# A minibinder and its variants against a Knr4/Smi1-like protein

The target is a Knr4/Smi1-like domain-containing protein from Enterobacterales, and the surface that the binder covers is assembled from helices, strands and the loops between them. Acidic side chains are scattered across it, among tyrosines, leucines and an arginine, while glycines leave stretches of backbone exposed.

Target sequence: MEKQDLIDQLNEVEKIIHTSLPSEYKRFMIENVKDSYSYEIERANGGQLYVFNCFDLLERNNTYTIQSVEPDVLLIGQDGDLGYFLNLRKGTDEIYSLDLGALGSLDMDKESNSIFRL

The binder is a helical protein of 94 residues.

Starting binder sequence: MSLKEELKEYFKKMEEYKKELEEIIEKNEKRFEKRYKKFKKKLSLKIFVKFMKEVYEILKENIDKIRKSKYPKLDFQVFALMVFMARKFLKEEE

This is the structural model for those sequences.
């Protein structure tokens, strides 16, 4: 998978969602996740976060109807039922988490300032 | 219909997938117990029933795709948690 294919796909995602993705998130996707569908981050608390690649990103959001409930968040990974999100309204690289079932009902928890710091 | 009756109704609907969910519940019991306790502190039965309905509708509409997907374990973990939490809520109401 060439780097340009990843850039092109991220541009397509931005076009579809009508907003820019944060710069560190895009860099992480290009440099680390690439086209893997098995990219895992081991959290300090013992959790295992699966990070979606850019080709699967929109399908993963559609599966859980994320934007129907919270149009300004983007699901970027999950540890089973624990979702990890970008806040597209803020447009920052901050990463949040919330149980998928609590979306729209509870405030999200801030996990880090960047996907590089998870 | 009462919240308890709705909970029982959707719990019963989700049990038709019992075979796929029980192994996941067994393997994740400690993790699911921690999430149930956190959920119960923050959310009401009303919100849980709303979430359970939403998850059931997702499962029903997409089950064939989920079984063939790159991420079937992740999707079935969400269903398994719903069944686990429903059991916990129903037992505590007895």
């Amino acid at each position: 998978m060439e780097k340009q294919d990843l850039i092109d796909q991220l541009n397509e995602v931005e076009k579809i969602i009508h907003t820019s993705l944060p710069s560190e998130y895009k860099r992480f996707m290009i440099e680390n996740v690439k086209d893997s569908y098995s990219y895992e981050i081991e959290r300090a608390n013992g959790g295992q976060l699966y990070v979606f690649n850019c080709f699967d990103l929109l399908e993963r959001n559609n599966t859980y109807t994320i934007q129907s409930v919270e149009p300004d968040v983007l699901l970027i990974g999950q540890d089973g039922d624990l979702g990890y999100f970008l806040n597209l309204r803020k447009g920052t690289d901050e990463i949040y988490s919330l149980d998928l079932g609590a979306l729209g009902s509870l405030d999200m928890d801030k996990e880090s300032n960047s996907i590089f710091r998870l | 219909m009462s919240l308890k009756e709705e909970l029982k109704e959707y719990f019963k609907k989700m049990e038709e997938y019992k075979k796929e969910l029980e192994e996941i519940i067994e393997k994740n019991e400690k993790r699911f117990e921690k999430r149930y306790k956190k959920f119960k502190k923050k959310l009401s039965l009303k919100i849980f029933v709303k979430f359970m309905k939403e998850v059931y509708e997702i499962l029903k509409e997409n089950i064939d795709k989920i079984r063939k997907s790159k991420y079937p374990k992740l999707d079935f973990q969400v269903f398994a948690l719903m069944v686990f939490m429903a059991r916990k809520f129903l037992k505590e109401e007895e």

All structures and effects described here come from computational prediction rather than measurement.

In the starting complex, binder helix 2 faces target D79, D81, L106 and D109, and helix 3 lies against target Y64, L100 and G101. The following loop reaches target Y37, F52, D56 and R60, and helix 4 runs past target Y50, Y64, Q78 and G80. Each mutant is made from the best design so far, called the parent, and is compared with it.

## F39L

Binder F39, in helix 2, only grazes target D99. In summary, F39L is predicted to be a neutral change, and the parent is kept. The leucine rests against D99, which suggests that either hydrophobic side chain is acceptable in this setting.

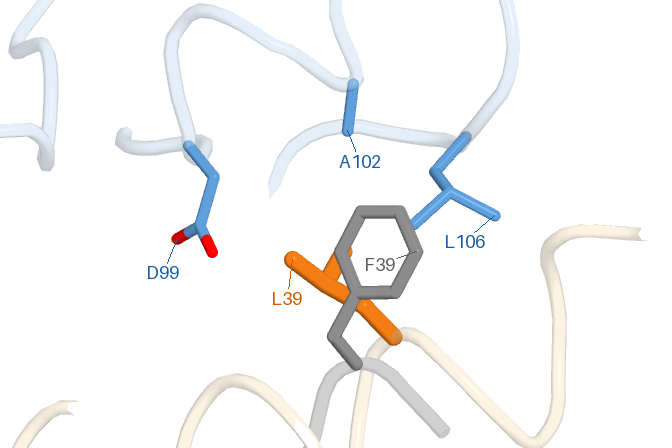
F39L, with the old side chain in gray, the new one in orange, and target D99, A102 and L106 in blue. These views use one predicted model apiece and draw its polar contacts as dashes; the text goes by what most predictions agree on, which may be fewer bonds.

## R35F and D75V

Binder R35, in helix 2, forms salt bridges with target D79 and D81, hydrogen-bonds to the D79 backbone and lies against D81 and L82. Binder D75, in helix 4, pairs with target R60 and both touches and hydrogen-bonds to target Y64. Swapped into the parent, R35F and D75V impair predicted binding. No reliable placement of the mutant emerges. Lost charge pairing is a likely cause, though the effects of the replacements cannot be separated here.

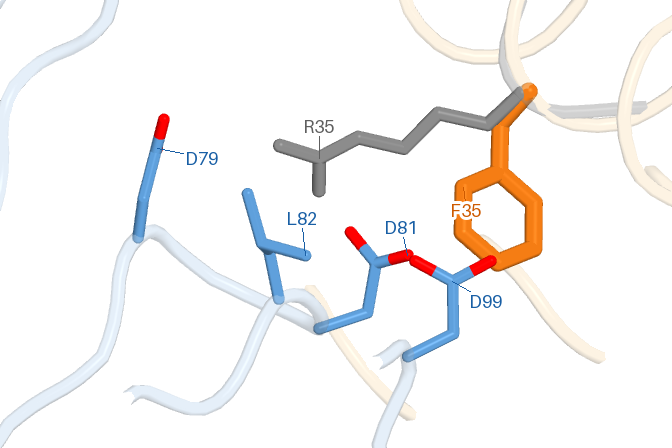
R35F, laid onto the parent's pose, with target D79, D81, L82 and D99.

## Q77N

Binder Q77, in helix 4, sits against target G80. The predicted change in binding for Q77N is a decrease. The complex is too uncertain to assign new contacts. Asparagine keeps the amide but is a methylene shorter and less suited to a helix, so either reach or helix stability may suffer.

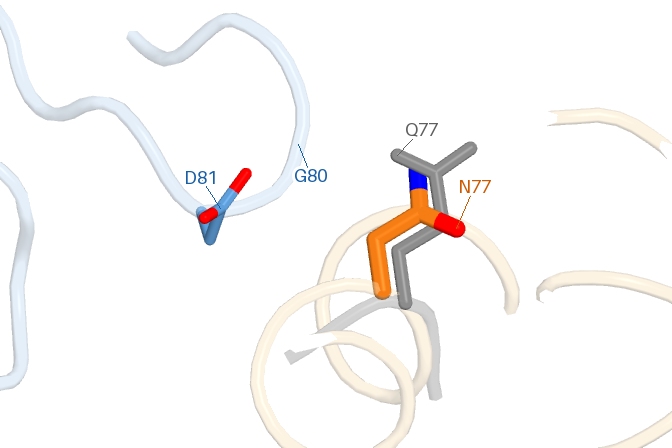
Q77N beside target G80 and D81.

## I58Y and K70L

Binder I58, in helix 3, contacts target Y64, and binder K70, in the next loop, contacts target Y37. Taken together, I58Y and K70L are a predicted setback. The mutant has no well-defined position on the target. A tyrosine might crowd Y64, but this pair cannot show which replacement is responsible.

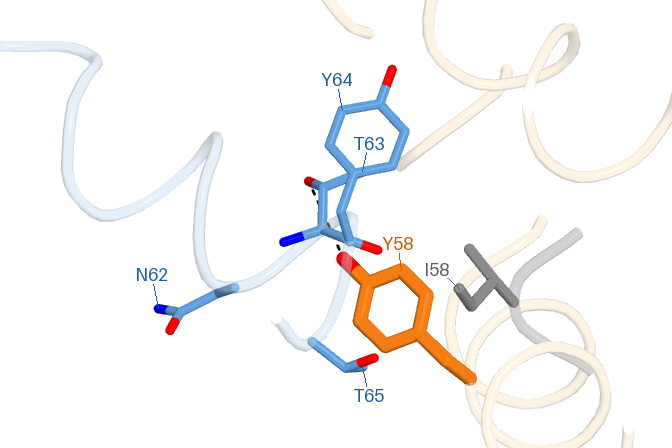
I58Y with target N62, T63, Y64 and T65.

## R35D

This replacement reverses the charge of binder R35, the partner of target D79 and D81. Introduced into the parent, R35D is expected to weaken binding. The modelled arrangement becomes unreliable, plausibly because a carboxylate is repelled by the same aspartates that attract arginine.

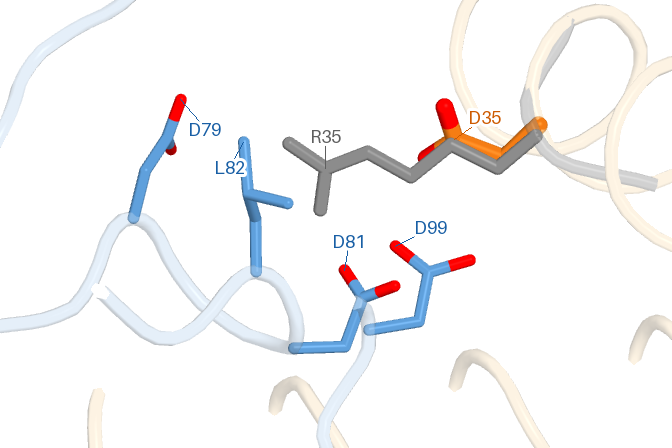
R35D, superimposed on the parent's pose, with target D79, D81, L82 and D99.

## K38M

Binder K38, in helix 2, makes only glancing contact with target D109. For K38M, computed binding goes down, and the binder cannot be placed with confidence. So slight a contact does not explain the result, although longer-range attraction between lysine and the acidic surface may contribute.

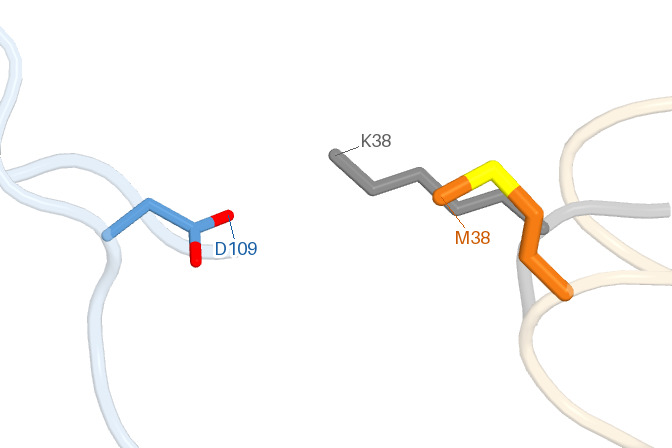
K38M near target D109.

## L74N and Q77T

In binder helix 4, L74 lies against target Y50 and Q78, and Q77 against target G80. The computed verdict on L74N with Q77T is a setback. No trustworthy contacts can be read from the model. Lost nonpolar surface and a less stable helix are both possible causes, since neither asparagine nor threonine is a good helix former.

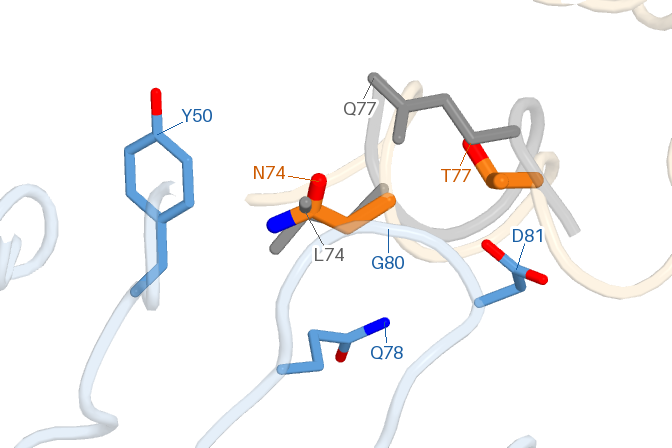
L74N and Q77T with target Y50, Q78, G80 and D81.

## L74F

Here binder L74, next to target Y50 and Q78, gives way to an aromatic residue. Placed in the parent, L74F impairs modelled binding. The geometry of the complex is left in doubt. Hydrophobicity alone appears insufficient, and the larger, rigid ring may not fit the space that leucine occupies.

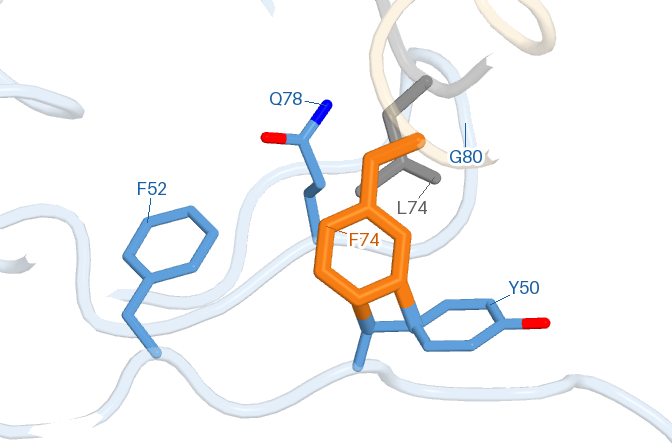
L74F among target Y50, F52, Q78 and G80.

## L74E

The same binder leucine now becomes an acid, again facing target Y50 and Q78. The expected change in binding for L74E is a decrease. No dependable structure results, but burying a carboxylate without a positive partner would carry a heavy cost in lost hydration.

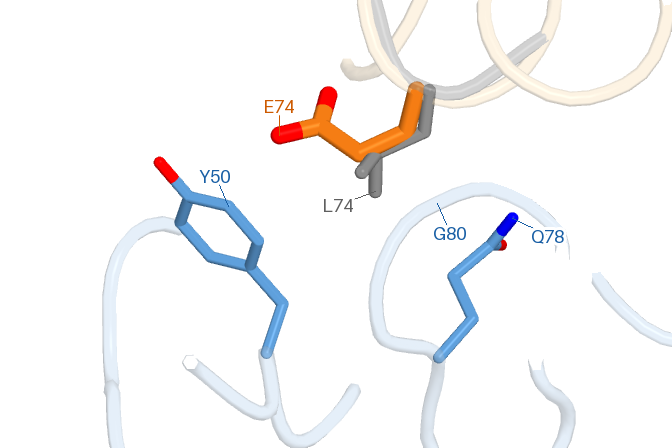
L74E with target Y50, Q78 and G80.

## E54R and V55M

Binder E54 and V55 are neighbors in helix 3, and neither makes a steady contact with the target. In sum, E54R with V55M is a large predicted improvement, and this mutant becomes the parent.

Binder R54 hydrogen-bonds to target T65 and to the backbone of target Y64 and L100, while lying over G101. Binder M55 settles against target Y64, L100 and G101, and binder F51 exchanges target L100 for A102. The longer side chains seem to close a gap, with arginine donating hydrogen bonds and flexible methionine fitting the nonpolar surface. This mutant alone does not apportion the gain.

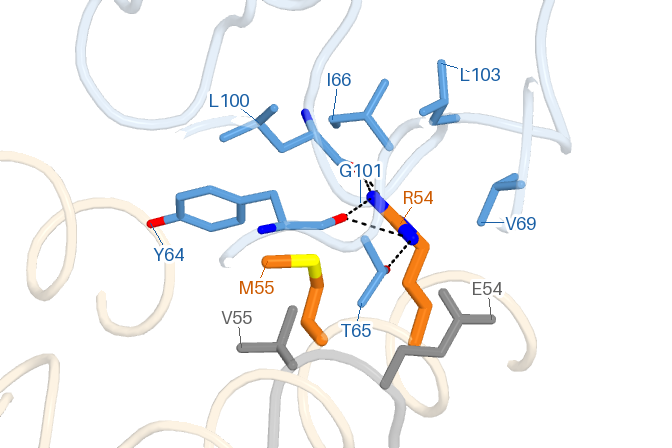
E54R and V55M with target Y64, T65, I66, V69, L100, G101 and L103.

## R35N

In the new parent, binder R35 forms salt bridges with target D81 and D99 and touches L82. Substituted into this design, R35N lowers predicted affinity. The asparagine scarcely reaches D81, and binder R54 loses its contact with target G101. As with phenylalanine and aspartate here, the missing feature is probably a positive charge on a long side chain.

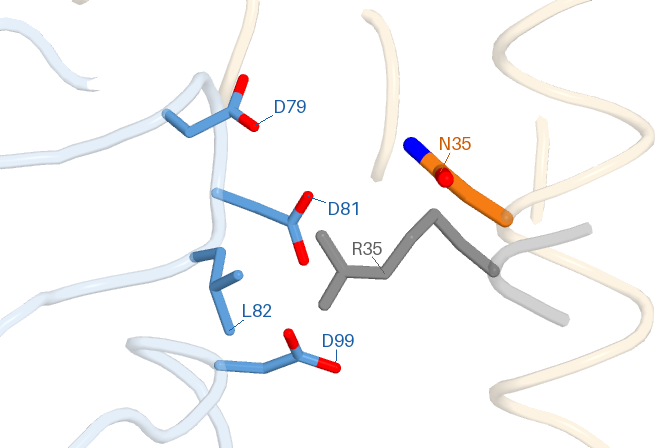
R35N facing target D79, D81, L82 and D99.

## F39L in the R54/M55 background

Binder F39 now lies against target D99, A102 and L106. This time the predicted change in binding for F39L is an increase, and the replacement is carried forward.

The leucine itself only brushes target D81 and D99. Elsewhere, binder K42 switches its salt bridge from target D109 to D99, binder L43 meets target L106, and binder Y71 meets target Y37, while binder K65 loses its links to target E59 and T63. The smaller residue may let its neighbors settle differently. A replacement that is neutral in one parent can thus be useful in another.

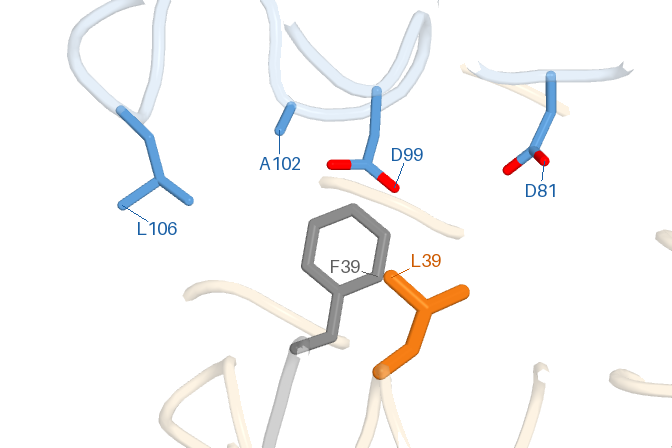
F39L with target D81, D99, A102 and L106.

## R54S

Binder R54 hydrogen-bonds to target T65 and the backbone of Y64 and L100, and covers G101. R54S amounts to a predicted setback. Serine makes only faint contact with G101. Binder K42, M55 and N62 also lose interactions, although binder R31 regains target D79 and D81. Because M55 is still present, the result suggests that arginine contributes in its own right, probably through its reach.

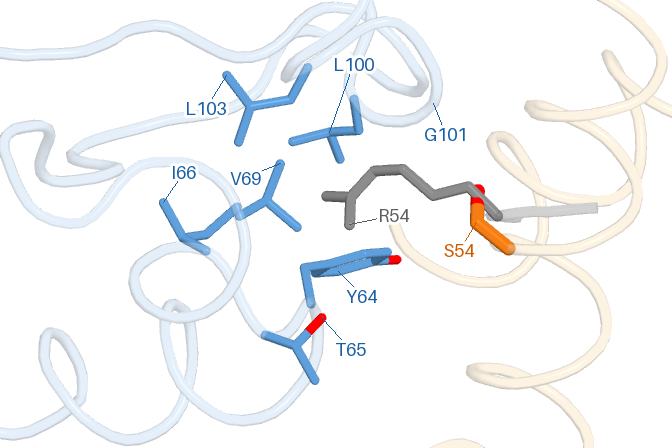
R54S with target Y64, T65, I66, V69, L100, G101 and L103.

## D75E

Binder D75 has a salt bridge to target R60 and a hydrogen bond to target Y64. Swapped into the parent, D75E impairs computed binding. Glutamate keeps the salt bridge but not the hydrogen bond. Binder M82 leaves target D81, while binder F51 and M55 gain contacts. With charge unchanged, the extra methylene probably disturbs the local fit.

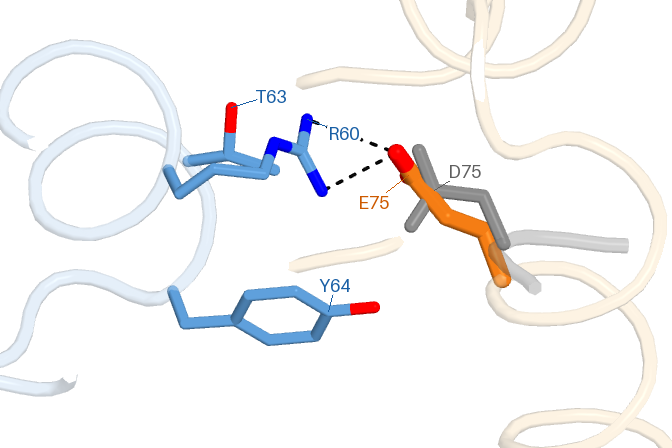
D75E beside target R60, T63 and Y64.

## R54E and K70M

Binder R54 spans target Y64, T65, L100 and G101, while binder K70 touches target Y37 and pairs with D56. For R54E with K70M, predicted binding decreases. The glutamate finds no steady partner, and the methionine keeps Y37 but loses the salt bridge. Given the R54S result, loss of the arginine is the likelier cause, although K70M is not tested alone.

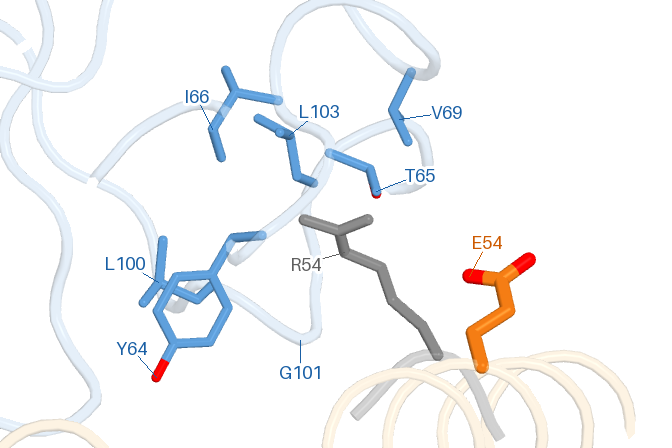
R54E with target Y64, T65, I66, V69, L100, G101 and L103.

## L74I

In this parent, binder L74 rests on target Q78 and G80. The prediction for L74I is a neutral change, so leucine stays. Isoleucine contacts target Y50 and Q78, and its similar volume and aliphatic character probably let it serve about as well.

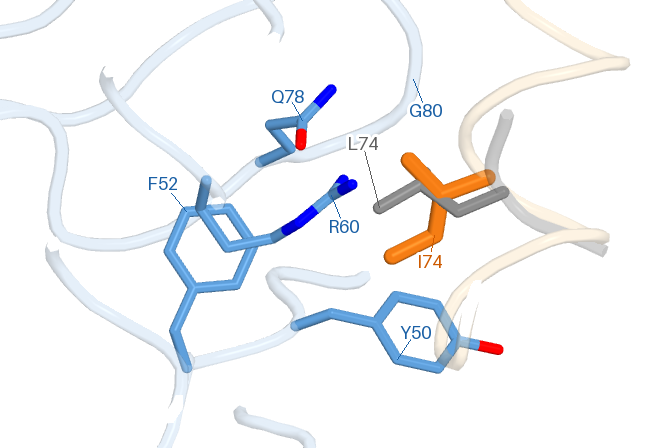
L74I among target Y50, F52, R60, Q78 and G80.

## L74N

Binder L74, against target Q78 and G80, now becomes asparagine with no accompanying replacement. Put into the parent, L74N is expected to impair binding. The amide only skims target Y50, Q78 and G80. Contacts also shift in helix 3, where binder R54 trades target G101 for V69 and binder M55 loses target L100. A smaller polar residue apparently fills this site poorly.

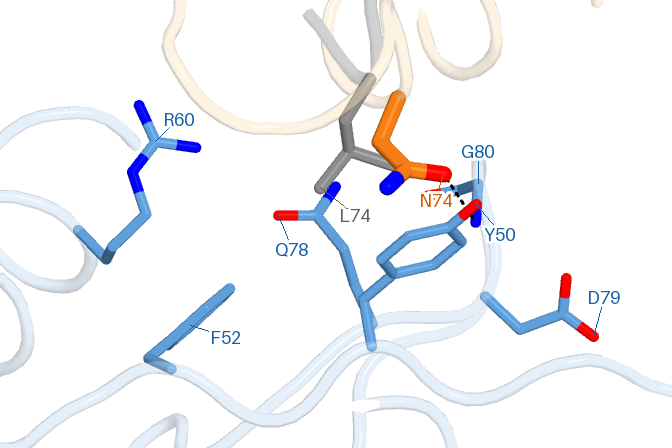
L74N with target Y50, F52, R60, Q78, D79 and G80.

## K70Y

Binder K70 lies along target Y37 and forms a salt bridge with target D56. The computed change in binding for K70Y is essentially none, and the parent is retained. Tyrosine preserves the Y37 contact without the salt bridge, amid mixed gains and losses elsewhere. That charge pair therefore seems dispensable or readily offset.

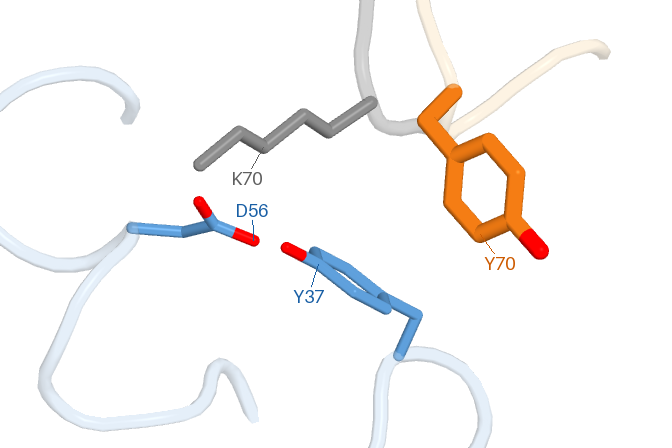
K70Y beside target Y37 and D56.

## N62F

Binder N62, in helix 3, hydrogen-bonds to the backbone of target T63. In summary, N62F is a predicted improvement, and it is kept. The ring lies against T63, and binder I47, F51 and L59 gain contacts with target L106, D99 and Y64, respectively. Binder D75 loses its hydrogen bond to target Y64, and binder M82 its contact with target D81. Closer packing along helix 3 plausibly outweighs these losses.

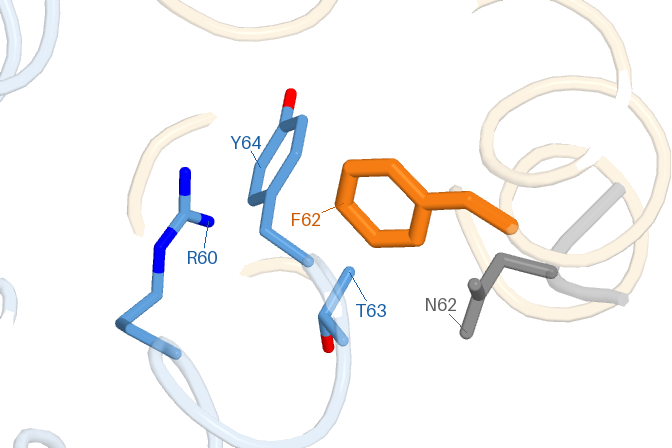
N62F with target R60, T63 and Y64.

## The design with F39L, E54R, V55M and N62F

The best design of the series carries these four replacements and is predicted to bind far better than the starting design. Its interface is modelled with confidence.

Final binder sequence: MSLKEELKEYFKKMEEYKKELEEIIEKNEKRFEKRYKKLKKKLSLKIFVKFMKRMYEILKEFIDKIRKSKYPKLDFQVFALMVFMARKFLKEEE

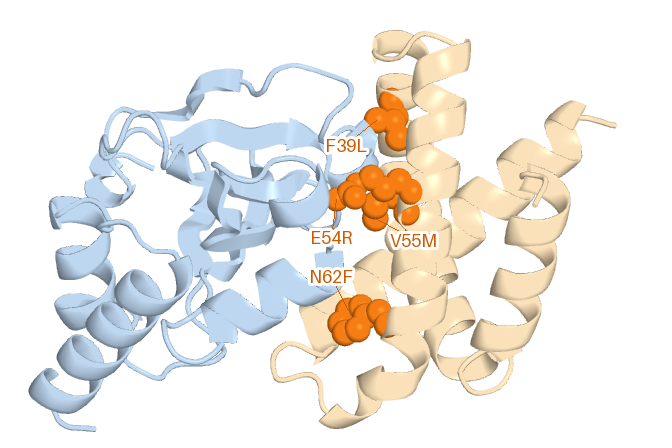
The whole final complex, with the target in pale blue, the binder in pale orange and side chains that differ from the start as orange spheres.

## What this target wants from a binder

The predictions favor a helix 3 that fits closely against the target around T63, Y64, L100 and G101. Arginine at binder position 54 supplies hydrogen bonds to the target backbone, and phenylalanine at 62 supplies packing. Methionine at 55 joins binder F51, I58 and L59 in a nonpolar face, though its separate contribution is untested.

Opposite the target's aspartates, the favored binder residues are arginine at 35 and, for less clear reasons, lysine at 38. Leucine is preferred to phenylalanine at 39 once R54 and M55 are present. In helix 4, the models favor leucine or isoleucine at 74, aspartate at 75 to meet target R60, and glutamine at 77. In the binder's loop, position 70 accepts lysine or tyrosine, while Y71 makes extensive contacts but is never varied.

The predictions argue against uncharged or acidic residues at binder position 35, short or acidic ones at 54, and polar or aromatic ones at 74. Even the conservative D75E and Q77N are disfavored, so side-chain length deserves as much care as chemical class.